Q: What is the target, and where does the binder sit?

A: It is a Mycoplasmatota 2-polyprenyl-3-methyl-5-hydroxy-6-methoxy-1,4-benzoquinol methylase, or possibly one domain of it. The binder, a nanobody, covers a patch of helices, strands and loops. All structures and binding outcomes here are computational estimates, and none has been measured.

Q: Here are the sequences, each numbered sequentially, without antibody numbering.

Target: MNSSSSTECPCCLAATEPFVLDRLTFHRCPACGFIMKDPSHHPSPEAEQARYDQHQFAPDDGYDRMMEAFLQDSVLPFLSHGSALDFGCGRTGNLIGRLRDQGFAAAGYDPFYAPDPAALSARYDLVTATEVVEHFRDPKTSWRRLFALVAPGGTLSVTTRFIPADFAGWWYRRDLTHLCFYTERALQSVAGRHGFKVIHTDGCNAITFHRD

Starting nanobody: QVQLVESGGGLVQAGGSLRLACIASGRTFDTKTMAWFRQAPGKEREFVAAIRVGDGKTYYGESVKGRFTISRDNAKNTVYLQMNRLKPEDTAVYFCAAFVVIESTARRVRLKIFWGQGTQVTVSS

In silico complex, binder last:
């Protein structure tokens, strides 16, 4: 039996429960706290790209400081060289440049700005995905792909804002391209299903996973 | 091979303090980070605190920030976790971990995590 109102949680596989907020339908996992927008509210590919183009033309010194902190706190304690892929690298490749400056053999992939599929055929000692996982239209498939890019002994380091106590008042949910929202528990669950362990998190925005 | 032995666990009343120690031995070459994790019954193992070997920078899980302090002995191979203002929810087996680069070439870096056997901390209400 297939029911859209009983959509499976992509992080822990438990059944989700629908709720309505601001005329949008969301699905919440009561087991791990994951929330996603119903697929009927997904933007067109054109609207999605237009939103990303706005961000690429409005550089922000705060973003640069956030990326440097992410690198220093979430990546470099564990790895300082090797192969790296920035998944969702954007138009400018800012993080790729920072990774190369640290000594990584870094490449990028982005379905809109750097869509070379050859990047997805390799495995990397480090995969980064900054401000990417909230945009997954098919999170179960997308997480599987993301984890599969990590070589044995490697790490995956992610940024996404974790769900706060007041989801309803939270500005982050209002972006039309933000489709998936995570708790720390949800991220632990999806990692565990793919054989990864959490090795570091700041508890609010950044999390690093490791595989054997 | 890296062996990690934890000590200092025990039973303590809420509000009390404990200090855990972890002694690393064996082939500890290229250790990047020493860390503490914990696992309560029925829950996943969770990150508690870490210290980078090179510069001593420390990191803490949100639930322990301000209450726990990780430190490393400059004589090396020993890491400590000072746990203050303990709460019943801190009850868990605490594991020491060493993050070691065990294979490194121009194109490949393999990170391995070595684990201790754990020490029980029980905080009574």

Replacements are always in the binder, and each mutant is compared with the running best. What do Gly54Lys and Ser104Lys do together?

A: Gly54 in CDR2 has no stable contact, while Ser104 in CDR3 hydrogen-bonds to the target's His81. Predicted affinity is lower. Lys54 finds no partner and Lys104 only grazes His81, but neither can be blamed individually.

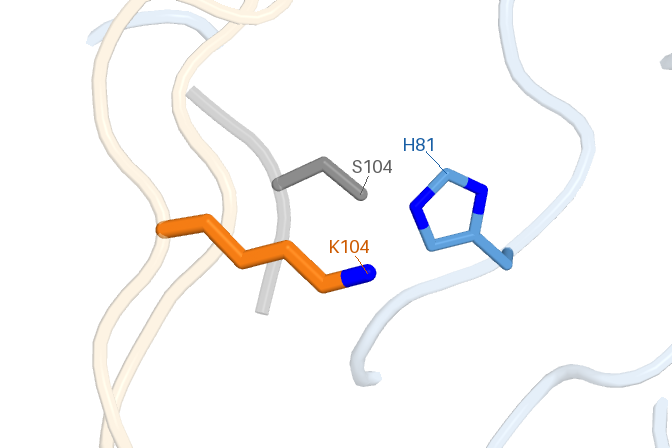
Ser104Lys beside the target's His81, with the old side chain gray, the new one orange and target residues blue. Only one of the repeated predictions is pictured each time, with dashes for its possible hydrogen bonds; some don't hold up in repeat predictions, and the text doesn't count them.

Q: What about Ile113Asn?

A: Ile113 in CDR3 rests against the target's His210. Predicted affinity is much lower, and no reliable binding pose emerges. A polar amide probably cannot replace this hydrophobic packing.

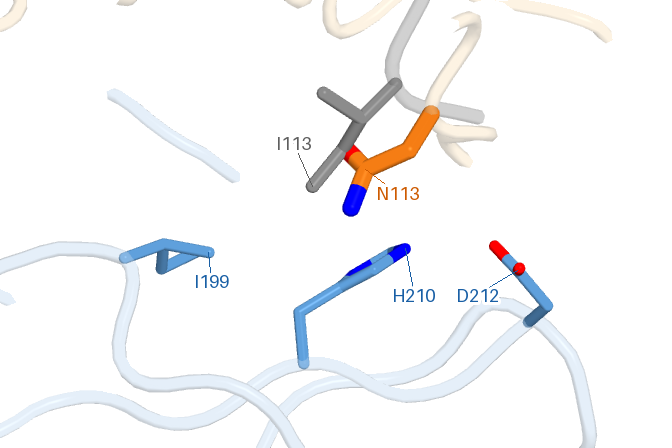
Ile113Asn with the target's Ile199, His210 and Asp212.

Q: And Arg52Gln with Leu111Phe?

A: Arg52 in CDR2 lies against the target's Pro77; Leu111 in CDR3 makes backbone hydrogen bonds to its Gly153 and His210. The pair gives much lower predicted affinity and no dependable pose. Lost charge or added bulk could be responsible.

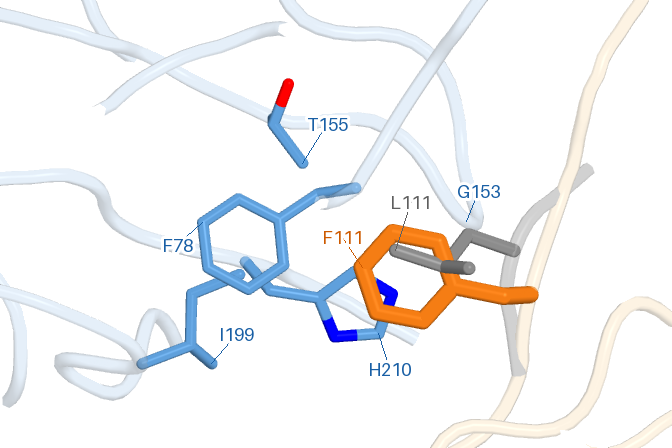
Leu111Phe with the target's Phe78, Gly153, Thr155, Ile199 and His210.

Q: How does Tyr59Leu fare?

A: Tyr59 in CDR2 contacts the target's Asp73 and Pro77. Predicted affinity is higher, making this the running best. Leucine keeps both contacts, and the binder's Lys32 now meets the target's Phe78 and Leu79 and hydrogen-bonds to Ser80. The smaller side chain may let the nanobody settle differently.

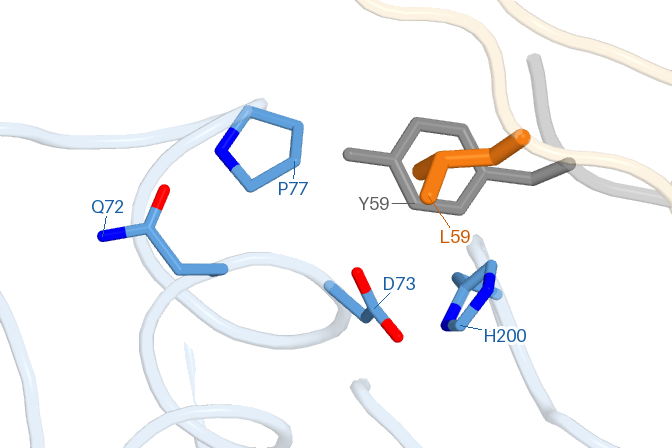
Tyr59Leu with the target's Gln72, Asp73, Pro77 and His200.

Q: What does Leu111Val do?

A: Besides its backbone bonds, Leu111 now presses on the target's Phe78 and His210. With valine, predicted affinity is lower. The bonds and His210 contact survive, but the shorter side chain misses Phe78, suggesting that reach matters.

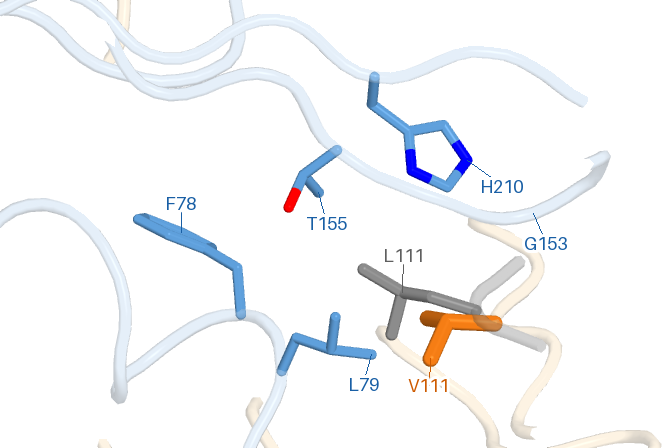
Leu111Val with the target's Phe78, Leu79, Gly153, Thr155 and His210.

Q: What about Ser104Lys with Arg107Thr?

A: Ser104 hydrogen-bonds to the target's His81, and Arg107 in CDR3 skims its Gly82, Ser83 and Asp125. Predicted affinity comes out lower. Lys104 leans on His81, Thr107 pairs backbones with Ser83, and the binder's Lys57 bonds to the target's Gln72. These contacts do not explain the decline.

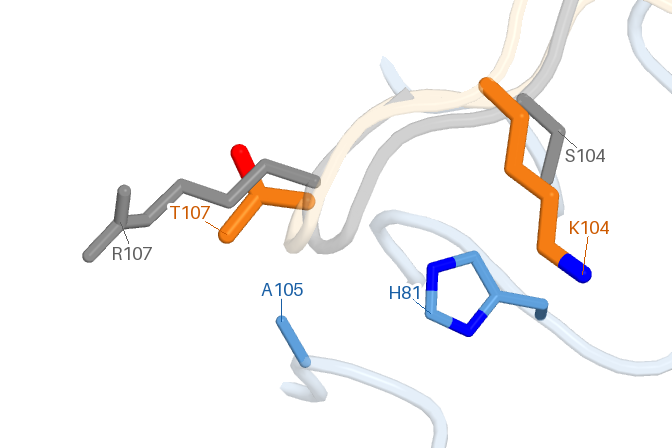
Arg107Thr and Ser104Lys with the target's His81 and Ala105.

Q: And Arg108Ser?

A: Arg108 in CDR3 forms a salt bridge with the target's Asp125 and a hydrogen bond to its Pro152 backbone. The mutant has much lower predicted affinity. Serine only brushes Gly82 and Asp125, probably being too short and lacking the charge to hold the aspartate.

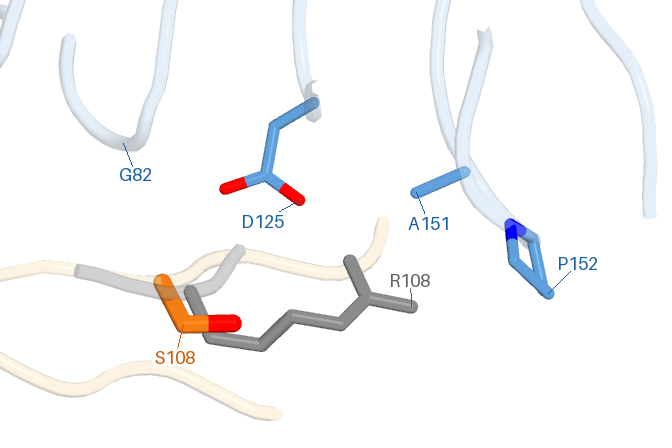
Arg108Ser with the target's Gly82, Asp125, Ala151 and Pro152.

Q: How about Val101Ala with Ser104Lys?

A: Val101 in CDR3 has no lasting contact, and Ser104 bonds to the target's His81. Predicted affinity is higher, so both replacements enter the running best. Ala101 lightly touches the target's Phe78 and Leu79, while Lys104 has no consistent partner. The binder's Arg108 trades its Pro152 bond for one to Ser83 and, with Val109, packs against the target's Asp125. Alanine may let the loop reseat, though its effect is not isolated.

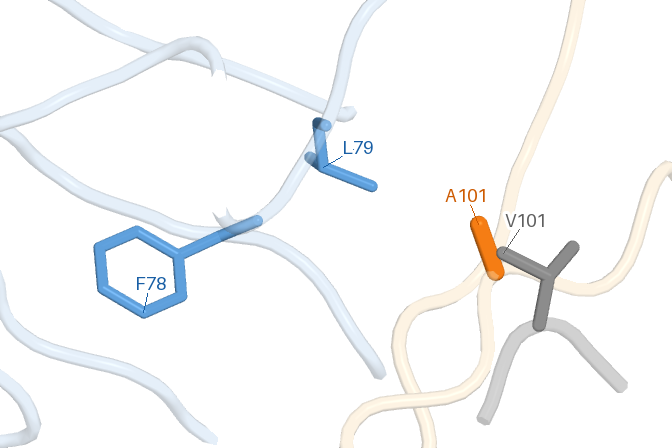
Val101Ala with the target's Phe78 and Leu79.

Q: What happens with Phe99Pro and Ile113Glu?

A: Phe99 in CDR3 contacts the target's Phe78 and Ile199, and Ile113 its His210. Predicted affinity is far lower, with no credible pose. Glutamate may repeat asparagine's polarity problem, but proline's share cannot be separated here.

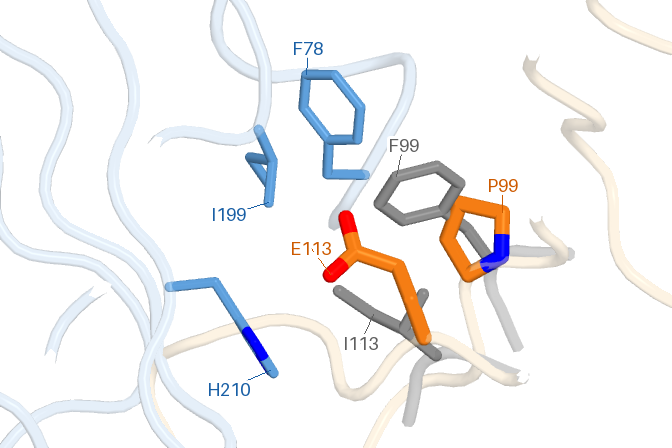
Ile113Glu and Phe99Pro, overlaid on the earlier design's pose, with the target's Phe78, Ile199 and His210.

Q: And Leu59Tyr with Phe99Pro?

A: Leu59 sits against the target's Asp73 and Pro77, and Phe99 against its Phe78 and Ile199. This combination has higher predicted affinity and becomes the running best. Tyr59 hydrogen-bonds to Asp73 and touches His200, while Pro99 keeps Phe78. The binder's Thr33 gains packing with Pro77 and Phe78, and its Phe47 with Thr201, although Lys32 loses the contacts it gained earlier. Tyrosine's value apparently depends on its surroundings, and proline's acceptance points to glutamate as the previous mutant's problem.

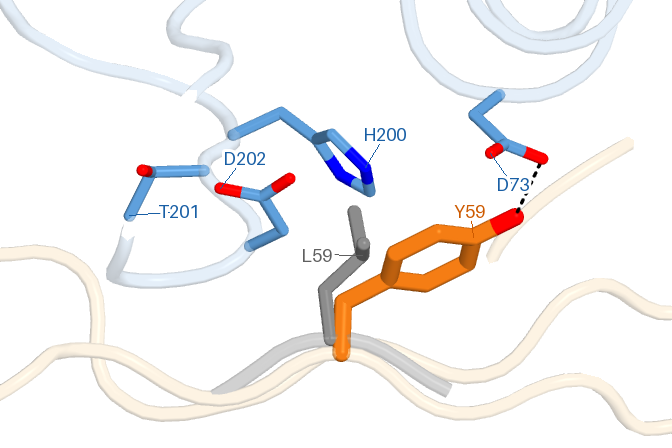
Leu59Tyr, with the old binder overlaid on the new pose, beside the target's Asp73, His200, Thr201 and Asp202.

Q: What do Arg52Tyr and Arg108Phe do?

A: Arg52 now bonds to the target's Gln72 backbone and forms a salt bridge with its Asp73; Arg108 engages its Ser83 and Asp125. Predicted affinity is much lower, and the pose is uncertain. Neutral rings cannot form either salt bridge, a likely cause.

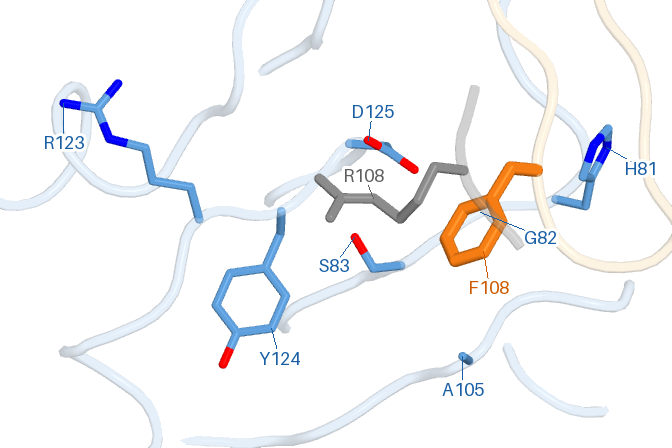
Arg108Phe, overlaid on the earlier design's pose, with the target's His81, Gly82, Ser83, Ala105, Arg123, Tyr124 and Asp125.

Q: What about Val109Tyr with Ile113Val?

A: Val109 in CDR3 nestles against the target's Leu79, His81 and Asp125, with a backbone bond to the last. Ile113 contacts its Ile199 and His210. Together they give far lower predicted affinity. Tyr109 keeps the bond but leaves Leu79, Val113 scarcely reaches His210, and the binder's Arg108 loses Ser83. Either size change could spoil the fit.

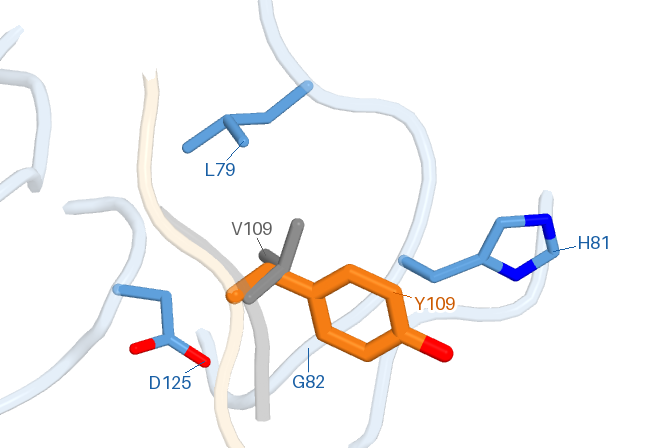
Val109Tyr with the target's Leu79, His81, Gly82 and Asp125.

Q: And Arg52Lys with Arg107Leu?

A: Arg52 holds the target's Gln72 and Asp73, while Arg107 only grazes its Gly82, Ser83 and Asp125. Predicted affinity is much lower, without a trustworthy pose. Positive charge alone may not suffice at 52, though Leu107 could also contribute.

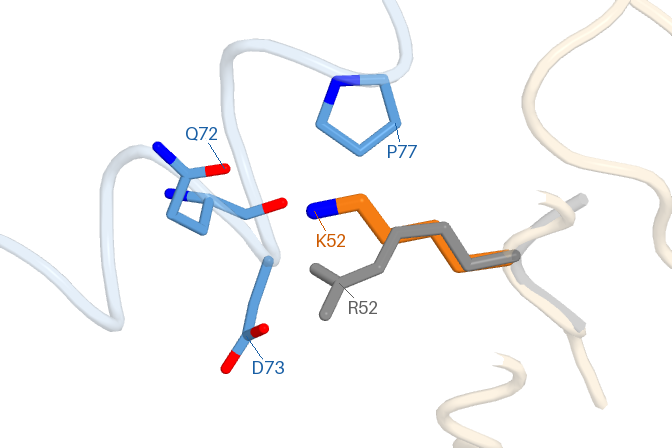
Arg52Lys, overlaid on the earlier design's pose, with the target's Gln72, Asp73 and Pro77.

Q: How do Tyr59Asn and Ala101Leu fare?

A: Tyr59 bonds to the target's Asp73 and touches its His200; Ala101 brushes its Phe78 and Leu79. Here predicted affinity is lower. Asn59 contacts His200 and Asp202 but loses Asp73, and Leu101 makes only glancing contacts. The binder's Arg108 also releases Ser83 and Asp125, perhaps because added bulk shifts CDR3.

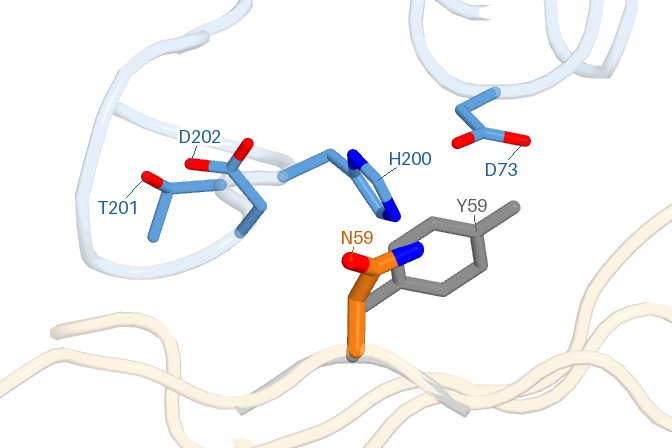
Tyr59Asn with the target's Asp73, His200, Thr201 and Asp202.

Q: What does Arg52Ser do?

A: Arg52 links the target's Gln72 backbone and Asp73 side chain. Without it, predicted affinity is far lower and no convincing pose remains. This single replacement supports the inference that arginine's long reach and charged, multiple-donor tip matter here.

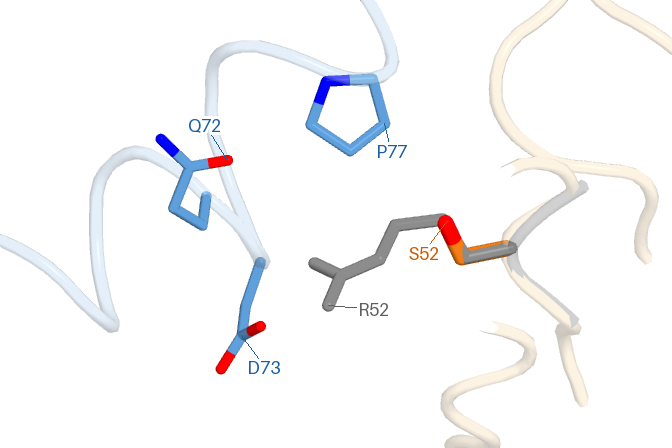
Arg52Ser, overlaid on the earlier design's pose, with the target's Gln72, Asp73 and Pro77.

Q: And Pro99Val?

A: Pro99 rests on the target's Phe78. Valine leaves predicted affinity lower. It touches Ile199 instead, and despite gains elsewhere, the binder's Lys32 and Thr33 lose their packing on the target's Pro77, and Thr33 on Phe78 too. Proline may shape CDR3 so that neighboring CDR1 sits close.

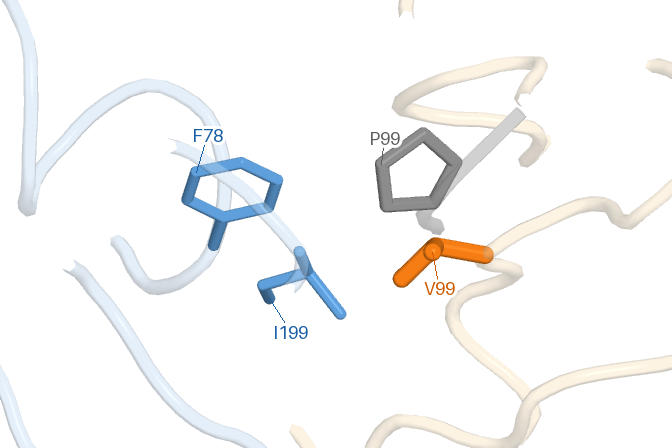
Pro99Val with the target's Phe78 and Ile199.

Q: Which design is best overall?

A: The one carrying Phe99Pro, Val101Ala and Ser104Lys, with Tyr59 restored. Its predicted affinity is much higher than the starting nanobody's, and its interface is confidently modelled.

Final nanobody: QVQLVESGGGLVQAGGSLRLACIASGRTFDTKTMAWFRQAPGKEREFVAAIRVGDGKTYYGESVKGRFTISRDNAKNTVYLQMNRLKPEDTAVYFCAAPVAIEKTARRVRLKIFWGQGTQVTVSS

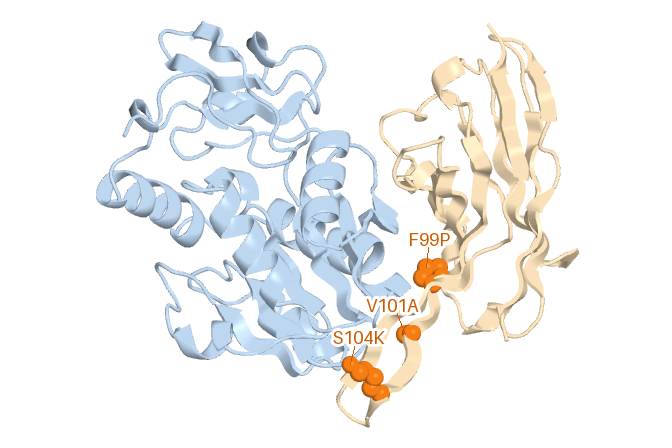
The final complex, with the target pale blue, the binder pale orange and side chains differing from the start as orange spheres.

Q: What does this target want from a binder?

A: The predictions favor arginines at binder positions 52 and 108, facing the target's Asp73 and Asp125. Between these, they favor fitted hydrophobic side chains: Val109, Leu111 and Ile113 against the target's Leu79, Phe78, Ile199 and His210, with backbone bonds from 109 and 111. Framework Phe37 and Phe47 also cover the target's Ile199, though neither is varied.

Proline is preferred to valine at binder position 99, alongside Tyr59 bonding to the target's Asp73. A small residue at 101 looks helpful, but the evidence comes from paired replacements, and Lys104 shows no benefit of its own. The predictions argue against removing either arginine, shortening Leu111, or making position 113 polar.